# Nanobody edits against the carrier domain of Highly reducing polyketide synthase 2

The chemical problem here is a mixed surface. The target is the carrier domain of Highly reducing polyketide synthase 2 from Gibberella zeae, a small helical domain whose conserved serine carries the phosphopantetheine arm. Around that serine, greasy Val, Leu, Ile and Phe side chains lie among acidic Asp and Glu and basic Arg. A binder has to cover the grease while giving the charges suitable partners.

Target: SDARERQQVVIRAIAAKLARAMSISPDDVEPSKPLSSYGVDSLMAVELRNWINKEFSSTVAVFDIIGSVSIAGVAEVVEARS

The binder is a nanobody, which meets its target mainly through three loops, CDR1 to CDR3. Residues are numbered sequentially along each chain, not by an antibody scheme.

Starting binder: QVQLVESGGGLVQAGGSLRLSCAASGRGKSLPVAGWFRQAPGKERDIVAAIRILGEIGYYADSVKGRFTISRDNAKNTVYLQMNSLKPEDTAVYYCNAKLRKNKGLLGLYSWGQGTQVTVSS

Folding the sequences together gives this model.
């Protein structure tokens, strides 16, 4: 569906942003793994929240990022709040 | 296991002050980044302030800038939130969060305290 297609775009964008921020290969980012496994802390989550909200015109909170179990989970919240 | 214990909450009149403490205990108690979050009734939990291990201020939410100050005492492994000029909208449960280090390339798990209630009456 259009919603699933948009979610996949969001997932890929967030994964790419994370790979750049953490200086890891995009191939090493799995959308189903917890963000904590990549070293995301509260300050990185603030930066990611700001980027996400600008990029997708969304209103996610920092807790949506550090409270989510995965990048895919964050993408669901972005979709729900954009 | 590392435990985070919040304290310092209570009932205070608008305009008053409170200081919250978040003490870490247990093995691996370095706190490279720590933050305070809050959750008001009917609202989502969100960040209030965060600080780096070297004590540099990393972030304040707009709603608390100029009124709240985050600080840390590395010798005591404790993070503080000084809350001045309190308003009824600051009423919430306040939670401490920290990312903990782990062995072998795995980054630390998030740890949360049980929360401390702050109630600001008009």
């Amino acid at each position: 569906s259009d919603a699933r297609e948009r979610q996949q775009v969001v997932i890929r964008a967030i994964a790419a942003k994370l790979a750049r921020a953490m200086s890891i290969s995009p191939d090493d980012v799995e959308p189903s793994k917890p963000l904590s496994s990549y070293g995301v802390d509260s300050l990185m989550a603030v930066e990611l929240r700001n980027w996400i909200n600008k990029e997708f015109s969304s209103t996610v909170a920092v807790f949506d990022i550090i409270g989510s179990v995965s990048i895919a989970g964050v993408a669901e919240v972005v979709e729900a709040r954009s | 296991q590392v435990q985070l214990v919040e304290s310092g909450g209570g009932l205070v009149q608008a305009g008053g002050s409170l200081r919250l403490s978040c003490a870490a205990s247990g093995r691996g108690k370095s706190l490279p980044v720590a933050g305070w979050f809050r959750q008001a009734p009917g609202k989502e939990r969100d960040i209030v302030a965060a600080i780096r291990i070297l004590g540099e201020i990393g972030y304040y939410a707009d709603s608390v800038k100029g009124r709240f100050t985050i600080s840390r005492d590395n010798a005591k492994n404790t993070v503080y939130l000084q809350m001045n000029s309190l308003k009824p909208e600051d009423t919430a449960v306040y939670y401490c969060n920290a990312k903990l280090r782990k062995n072998k390339g795995l980054l630390g798990l998030y740890s949360w305290g049980q929360g401390t209630q702050v109630t600001v009456s008009s």

Structures and outcomes alike are computed, not measured: every verdict on binding rests on a model's judgement of the interface. The starting design has no reliable predicted placement on the target, so its contacts cannot be read at first. Each variant is compared with the best design so far.

## 1. G58W/Y110N

This variant places Trp at position 58 in CDR2 and Asn at position 110 in CDR3. It is expected to reduce affinity, so the starting design stays in place. Neither binder has a dependable pose, so no contact explains the result, and the two edits cannot be separated.

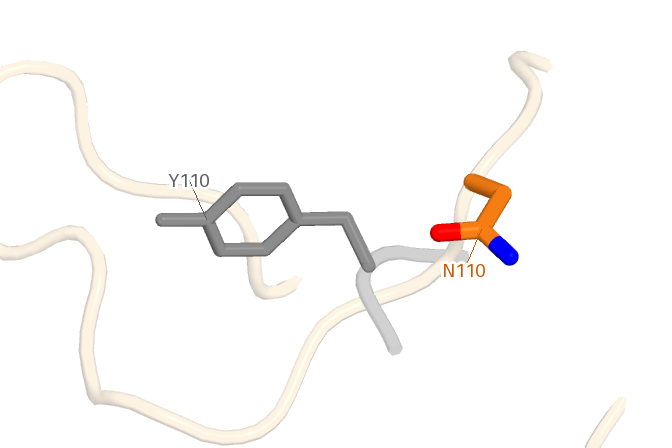
Y110N, with the old side chain in gray and the new one in orange, the old binder laid onto the new pose; no target residue (blue in these close-ups) is near enough to be drawn. Only one of the repeated predictions is pictured each time, with dashes for its possible hydrogen bonds; the discussion ignores those that don't recur across predictions.

## 2. K99N/Y110R

Both edits fall in CDR3: Lys99 becomes Asn and Tyr110 becomes Arg. The modelled interaction gets weaker, and the variant is set aside. With no trustworthy pose before or after, the contacts are silent on why. The pair removes one positive charge and adds another, but which edit matters is unknown.

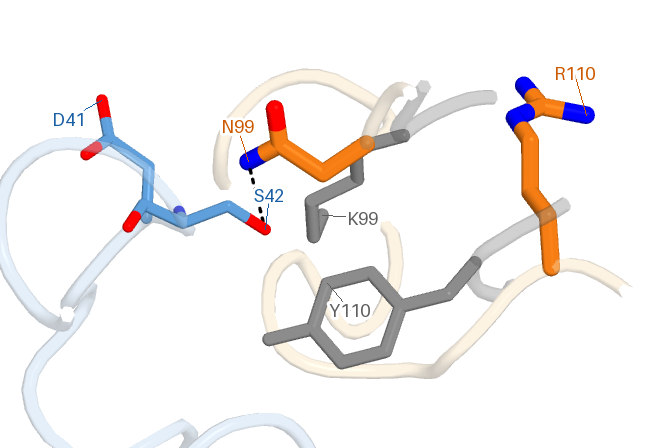
K99N and Y110R, the old binder laid onto the new pose, with target residues Asp41 and Ser42.

## 3. I57R/G108P

Here CDR2 exchanges Ile57 for Arg, and CDR3 exchanges Gly108 for Pro. The pair is expected to enhance affinity and becomes the best design so far. The pose is now clear enough to read, yet the new contacts are thin: Arg57 holds nothing steadily, and Pro108 only grazes the target's Gly39. Proline stiffens a loop, which may help, but the contacts do not account for the gain or divide it between the edits.

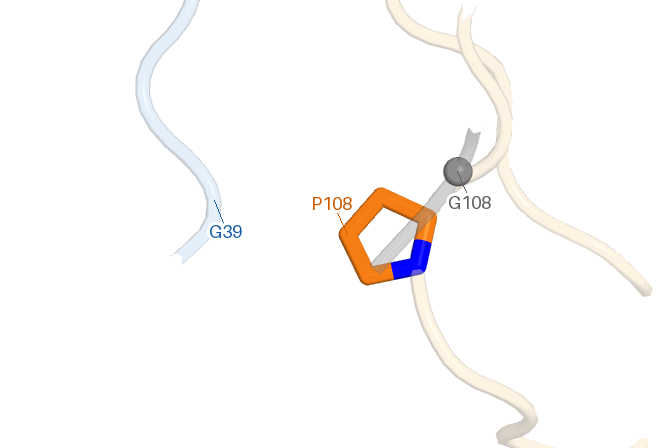
G108P beside target residue Gly39.

## 4. G35D/R52N

Gly35 in CDR1 becomes Asp, and Arg52 in CDR2 becomes Asn. Predicted affinity falls, so neither edit is kept. In the best design so far, Gly35 lightly meets the target's Ser42, while Arg52 lies against its Leu43. The variant's placement is too uncertain to show what replaces them. One possible reason is that Asn is shorter than Arg and covers Leu43 less well, though Asp35 may share the blame.

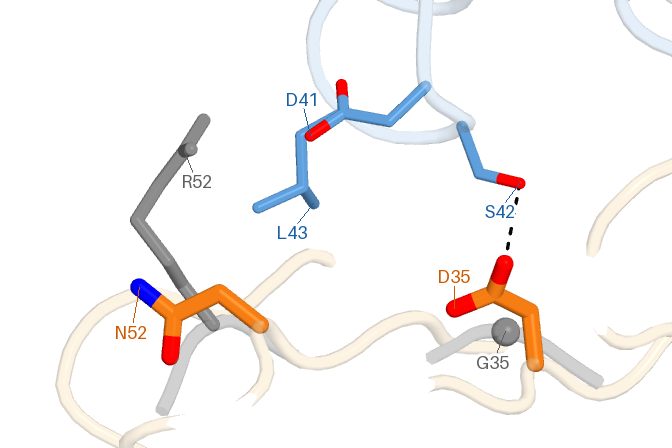
G35D and R52N near target residues Asp41, Ser42 and Leu43.

## 5. Y59W/Y110G

Two tyrosines change, Tyr59 in CDR2 to Trp and Tyr110 in CDR3 to Gly. The modelled interaction gets much weaker, and the variant is dropped. Before the edits, Tyr59 covers the target's Val46 and hydrogen-bonds to its Arg49. Tyr110 lies against Ser36, Val40, Asp41 and Ile66, and its side chain hydrogen-bonds to the backbone of Val40. The variant has no reliable pose; a likely contributor is that Gly has no side chain with which to replace Tyr110's contacts.

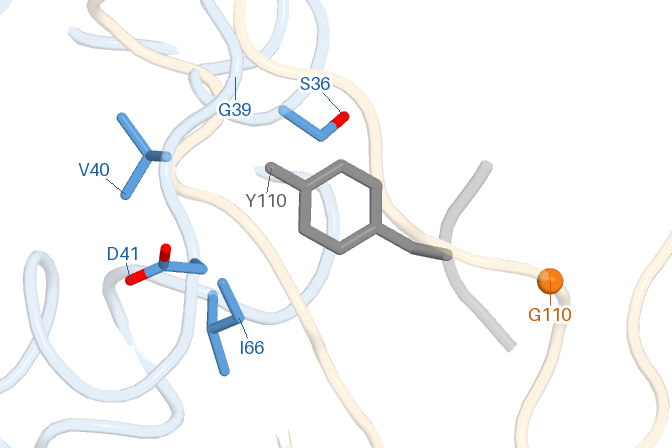
Y110G, the variant laid onto the earlier pose, with target residues Ser36, Gly39, Val40, Asp41 and Ile66.

## 6. Y59V/P108N

Tyr59 is now replaced by Val, and Pro108 by Asn. A large loss of affinity is predicted, and the best design so far is unchanged. It has Tyr59 packed on the target's Val46 and hydrogen-bonded to Arg49, with Pro108 only grazing Gly39. No dependable contacts remain to read in the variant. Val lacks the hydroxyl of Tyr, so losing the polar half of that contact may contribute, although P108N changes at the same time.

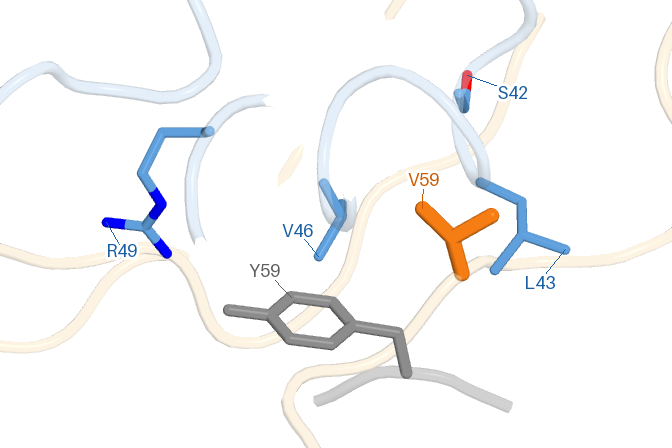
Y59V near target residues Ser42, Leu43, Val46 and Arg49.

## 7. I51E/P108T

This variant puts Glu at position 51 in CDR2 and Thr at position 108 in CDR3. It is expected to reduce affinity strongly and goes no further. Ile51 touches the target's Leu43 lightly, as Pro108 does Gly39; neither replacement has a readable pose. A charged Glu is probably a poor neighbor for greasy Leu43, but the pair does not isolate that effect.

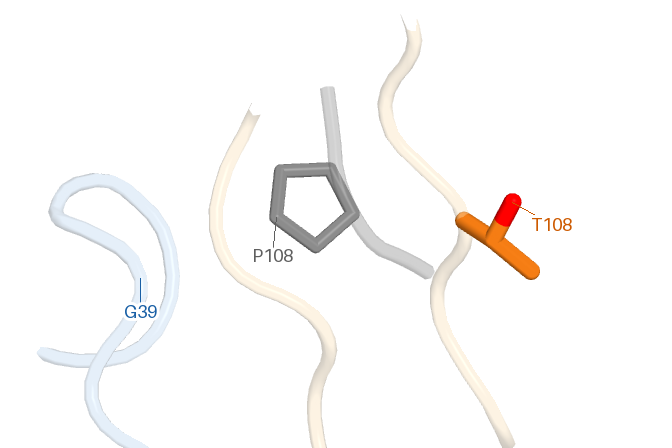
P108T, the variant laid onto the earlier pose, with target residue Gly39.

## 8. G58T

A single edit gives CDR2 a Thr in place of Gly58. The modelled interaction gets stronger, and Thr58 is carried forward. Gly58 has no steady contact with the target, whereas Thr58 makes slight contact with Leu43. Because the edit stands alone, the gain belongs to it, but so faint a touch hardly explains it. Thr also restricts the backbone more than Gly, which may play a part.

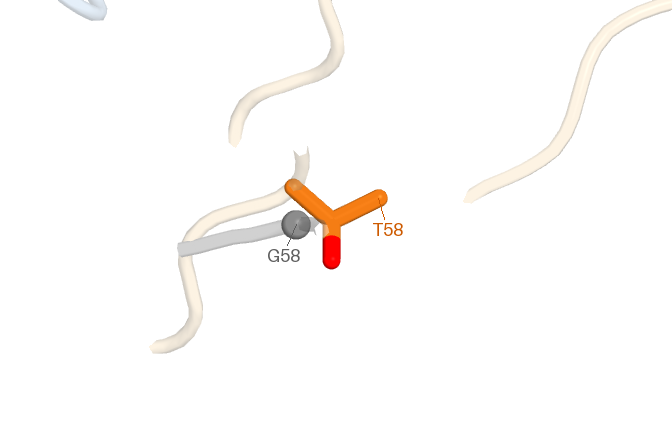
G58T, with no target residue near enough to be drawn.

## 9. K99L/Y110M

CDR3 takes two edits, Lys99 to Leu and Tyr110 to Met. Together they are expected to enhance affinity by a large margin, and they define the new best design. What they give up is considerable: Lys99 has a salt bridge with the target's Asp41 and a hydrogen bond to the backbone of Gly39, and Tyr110 has one to the backbone of Val40. In exchange, Leu99 packs on Ser36 and Gly39, Met110 on Asp41 and Ile66, and the binder's unchanged Leu107 now reaches Ser37. Burying more greasy surface may outweigh the lost polar contacts; the share of each edit is unknown.

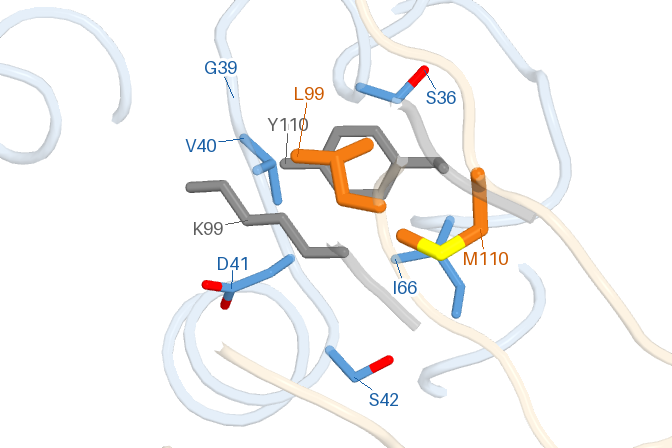
K99L and Y110M among target residues Ser36, Gly39, Val40, Asp41, Ser42 and Ile66.

## 10. R52K

Arg52 in CDR2 becomes Lys. Predicted affinity is essentially unchanged, so the edit is not adopted. Arg52 forms a salt bridge with the target's Asp41 and packs on Leu43; Lys52 keeps only a light touch on Leu43, and Leu107 loses its packing on Ser37. Lys retains the positive charge, which may be why these losses cost so little.

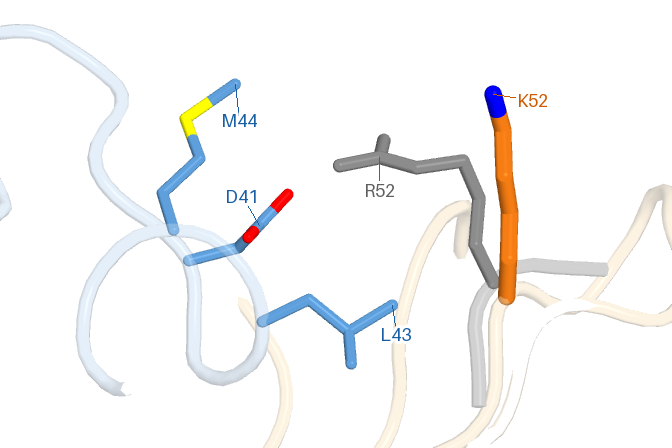
R52K near target residues Asp41, Leu43 and Met44.

## 11. A50E/P108N

Ala50 in CDR2 becomes Glu while Pro108 becomes Asn. The modelled interaction gets far weaker, and the best design so far stands. There, Ala50 packs on the target's Leu43, and Pro108 lightly meets Ser36 and Ser37. The variant offers no reliable pose. Glu is larger than Ala and charged, a doubtful match for Leu43, but Asn108 may also be at fault.

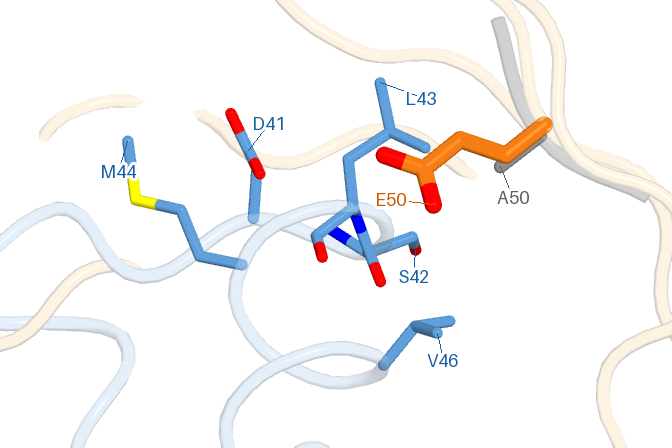
A50E, the variant laid onto the earlier pose, with target residues Asp41, Ser42, Leu43, Met44 and Val46.

## 12. P108Y/M110F

Two aromatic residues enter CDR3, Tyr at 108 and Phe at 110. A steep drop in affinity is predicted, and neither is kept. Contacts do form: Tyr108 packs on the target's Gly39, and Phe110 on Ser36 and Ile66, where Met110 had covered Asp41 and Ile66. However, Leu99 loses Ser36 and Leu107 loses Ser37. The added bulk may be disturbing its neighbors in the loop.

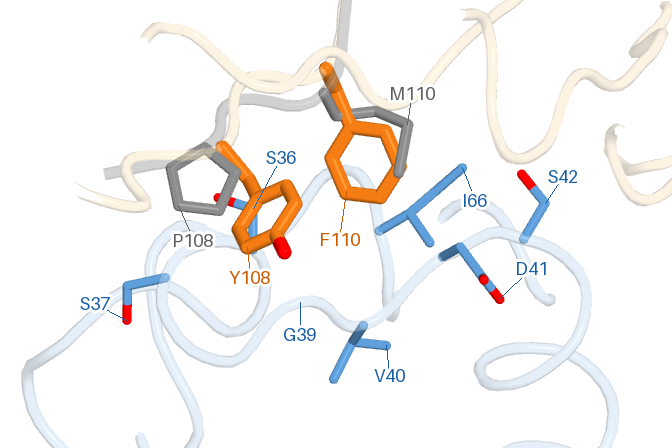
P108Y and M110F among target residues Ser36, Ser37, Gly39, Val40, Asp41, Ser42 and Ile66.

## 13. I51T/N97D

Ile51 in CDR2 becomes Thr, and Asn97 in CDR3 becomes Asp. The pair is expected to reduce affinity severely and is left behind. Asp97 preserves Asn97's hydrogen bond to the target's Ser42, so that bond is not what fails. Thr51 loses the light touch on Leu43, and packing also disappears from Arg57, Leu99 and Leu107. Thr is more polar than Ile, which may suit Leu43 less.

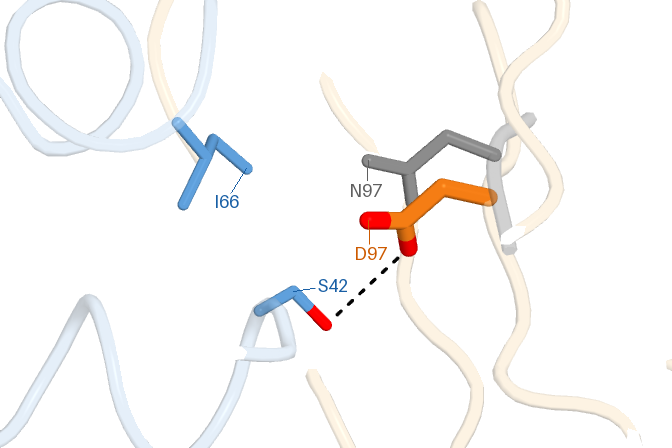
N97D near target residues Ser42 and Ile66.

## 14. A50D/R57W

CDR2 changes twice, Ala50 to Asp and Arg57 to Trp. The modelled interaction becomes much weaker, and the variant is discarded. Ala50 and Arg57 both pack on the target's Leu43, and Arg57 also forms a salt bridge with Glu47. The variant docks elsewhere, with Asp50 paired to the target's Arg12 and Trp57 against Ala13 and Ala16. Without Arg57's positive charge, Glu47 loses its partner, which may help to unseat the original pose.

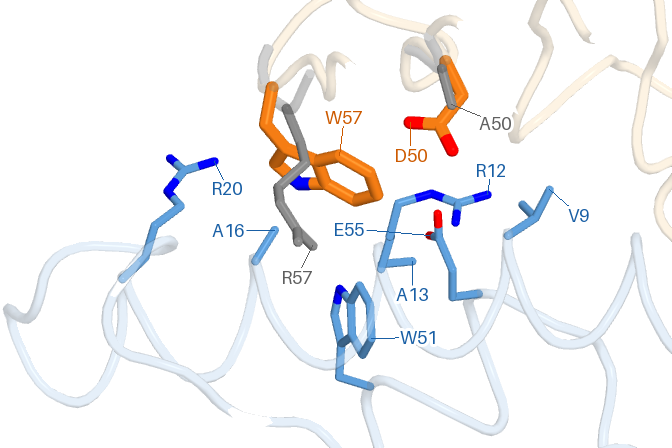
A50D and R57W, the old binder laid onto the new pose, with target residues Val9, Arg12, Ala13, Ala16, Arg20, Trp51 and Glu55.

## 15. T58F

Thr58 in CDR2 becomes Phe, alone. Affinity is predicted to stay about where it was, and Thr58 is retained. Phe58 touches the target's Leu43 as lightly as Thr58 does, so its extra size gains nothing visible there. Packing is lost between Arg57 and Leu43, Leu107 and Ser37, and Met110 and Asp41; why this costs so little is unclear.

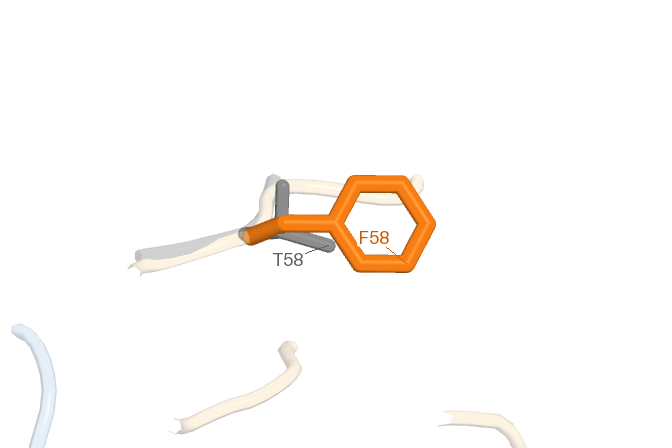
T58F, with no target residue near enough to be drawn.

## 16. A50P/R57M

Ala50 becomes Pro and Arg57 becomes Met, both in CDR2. A large loss of affinity is expected, so both original residues remain. They share the target's Leu43, and Arg57 pairs with Glu47. No dependable pose survives the edits. Met is uncharged and cannot replace the salt bridge, while Pro may strain the backbone; the two effects are not separated.

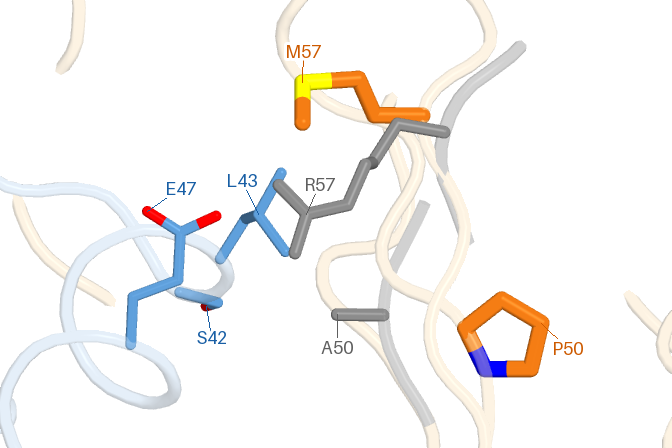
A50P and R57M near target residues Ser42, Leu43 and Glu47.

## 17. G35D/R57E

Asp replaces Gly35 in CDR1, and Glu replaces Arg57 in CDR2. The variant is expected to reduce affinity and is not carried forward. Asp35 actually gains a hydrogen bond to the target's Ser42 and packs on it. Glu57 still packs on Leu43 but loses the salt bridge with Glu47, and two negative charges there would repel, a plausible reason for the loss.

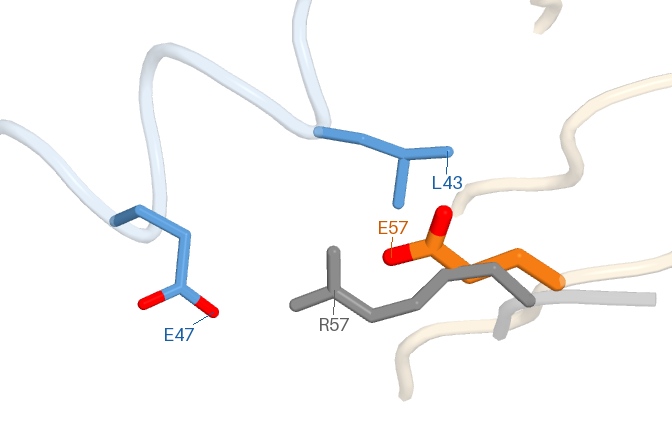
R57E near target residues Leu43 and Glu47.

## 18. A34T/L100V

Ala34 in CDR1 becomes Thr, and Leu100 in CDR3 becomes Val. The pair is expected to enhance affinity and becomes the best design so far. Neither position touches the target steadily before or after. The one visible gain is indirect: the binder's framework residue Phe37 now packs on the target's Ser42. The edits may adjust how the binder's own loops sit, but the contacts do not settle it.

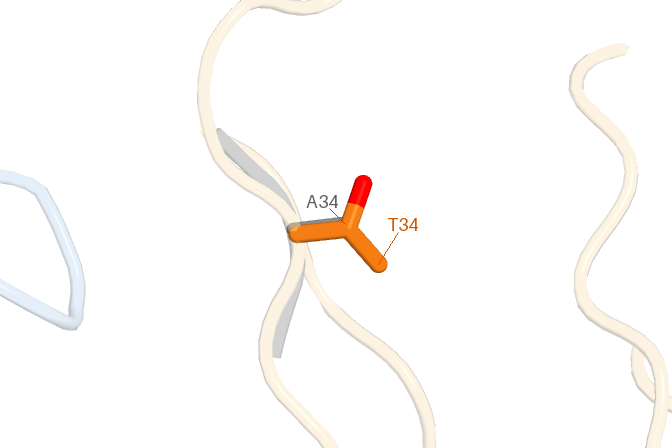
A34T, with no target residue near enough to be drawn.

## 19. M110R

Met110 in CDR3 becomes Arg, with no other edit. The modelled interaction gets far weaker, so Met110 stays. Its packing on the target's Asp41 and Ile66 vanishes, Arg110 finds no steady contact, and the pose shifts. Phe37 loses Ser42, and Leu107 and Pro108 lose Ser37. A charged side chain is probably a poor substitute for Met beside Ile66, even with acidic Asp41 nearby.

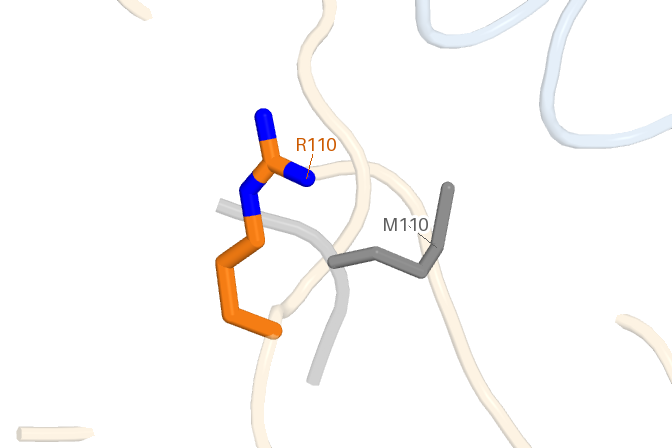
M110R, the old binder laid onto the new pose, with no target residue near enough to be drawn.

## The final design and what this target wants

The overall best is the A34T/L100V variant, which also carries I57R, G108P, G58T, K99L and Y110M. Its predicted affinity is far above that of the starting design, and its modelled interface is confident.

Final binder: QVQLVESGGGLVQAGGSLRLSCAASGRGKSLPVTGWFRQAPGKERDIVAAIRILGERTYYADSVKGRFTISRDNAKNTVYLQMNSLKPEDTAVYYCNALVRKNKGLLPLMSWGQGTQVTVSS

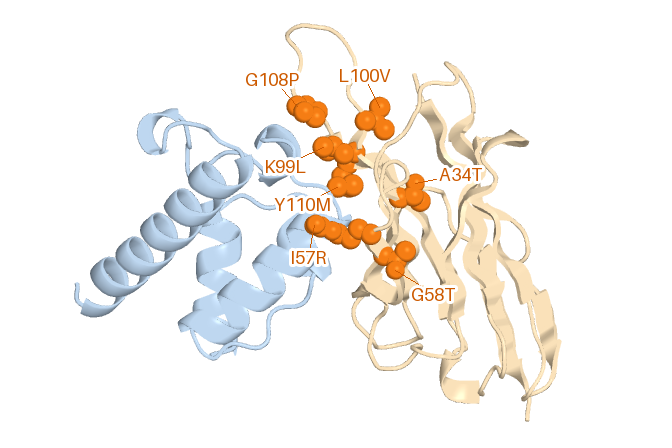
The whole final complex, target in pale blue and binder in pale orange, with the side chains that differ from the start as orange spheres.

The predictions favor a greasy CDR3 against the target's Ser36 to Asp41 stretch and Ile66. Leu99 and Met110 serve there, with Leu107 and Pro108 on Ser37. At 110, Arg fails on its own, and Asn and Gly fail in pairs; Phe also fails, but only beside P108Y. Every replacement of Pro108 loses, though always with a partner edit.

In CDR2, the predictions favor a small Ala50 and a greasy Ile51 near the target's Leu43, and a positive Arg57 opposite Glu47. Trp, Met and Glu at 57 all fare worse, each in a pair. Tyr59, which covers Val46 and hydrogen-bonds to Arg49, is best left alone on the same paired evidence. Position 52 accepts Arg or Lys, and position 58 accepts Thr or Phe.

The framework contributes too: Phe37, Arg45, Ile47 and Trp112 cover the greasy patch around the target's Val62, Phe63 and Ile66, while Glu44 pairs with Arg81 despite sitting near the like-charged Asp64. These positions are never varied, so their importance is inferred from contacts alone.

What to avoid, on these predictions, is acid at positions 50, 51 and 57, and charge at 110. A new contact is no guarantee either: Asp35 gains a hydrogen bond to Ser42 in a variant that still loses.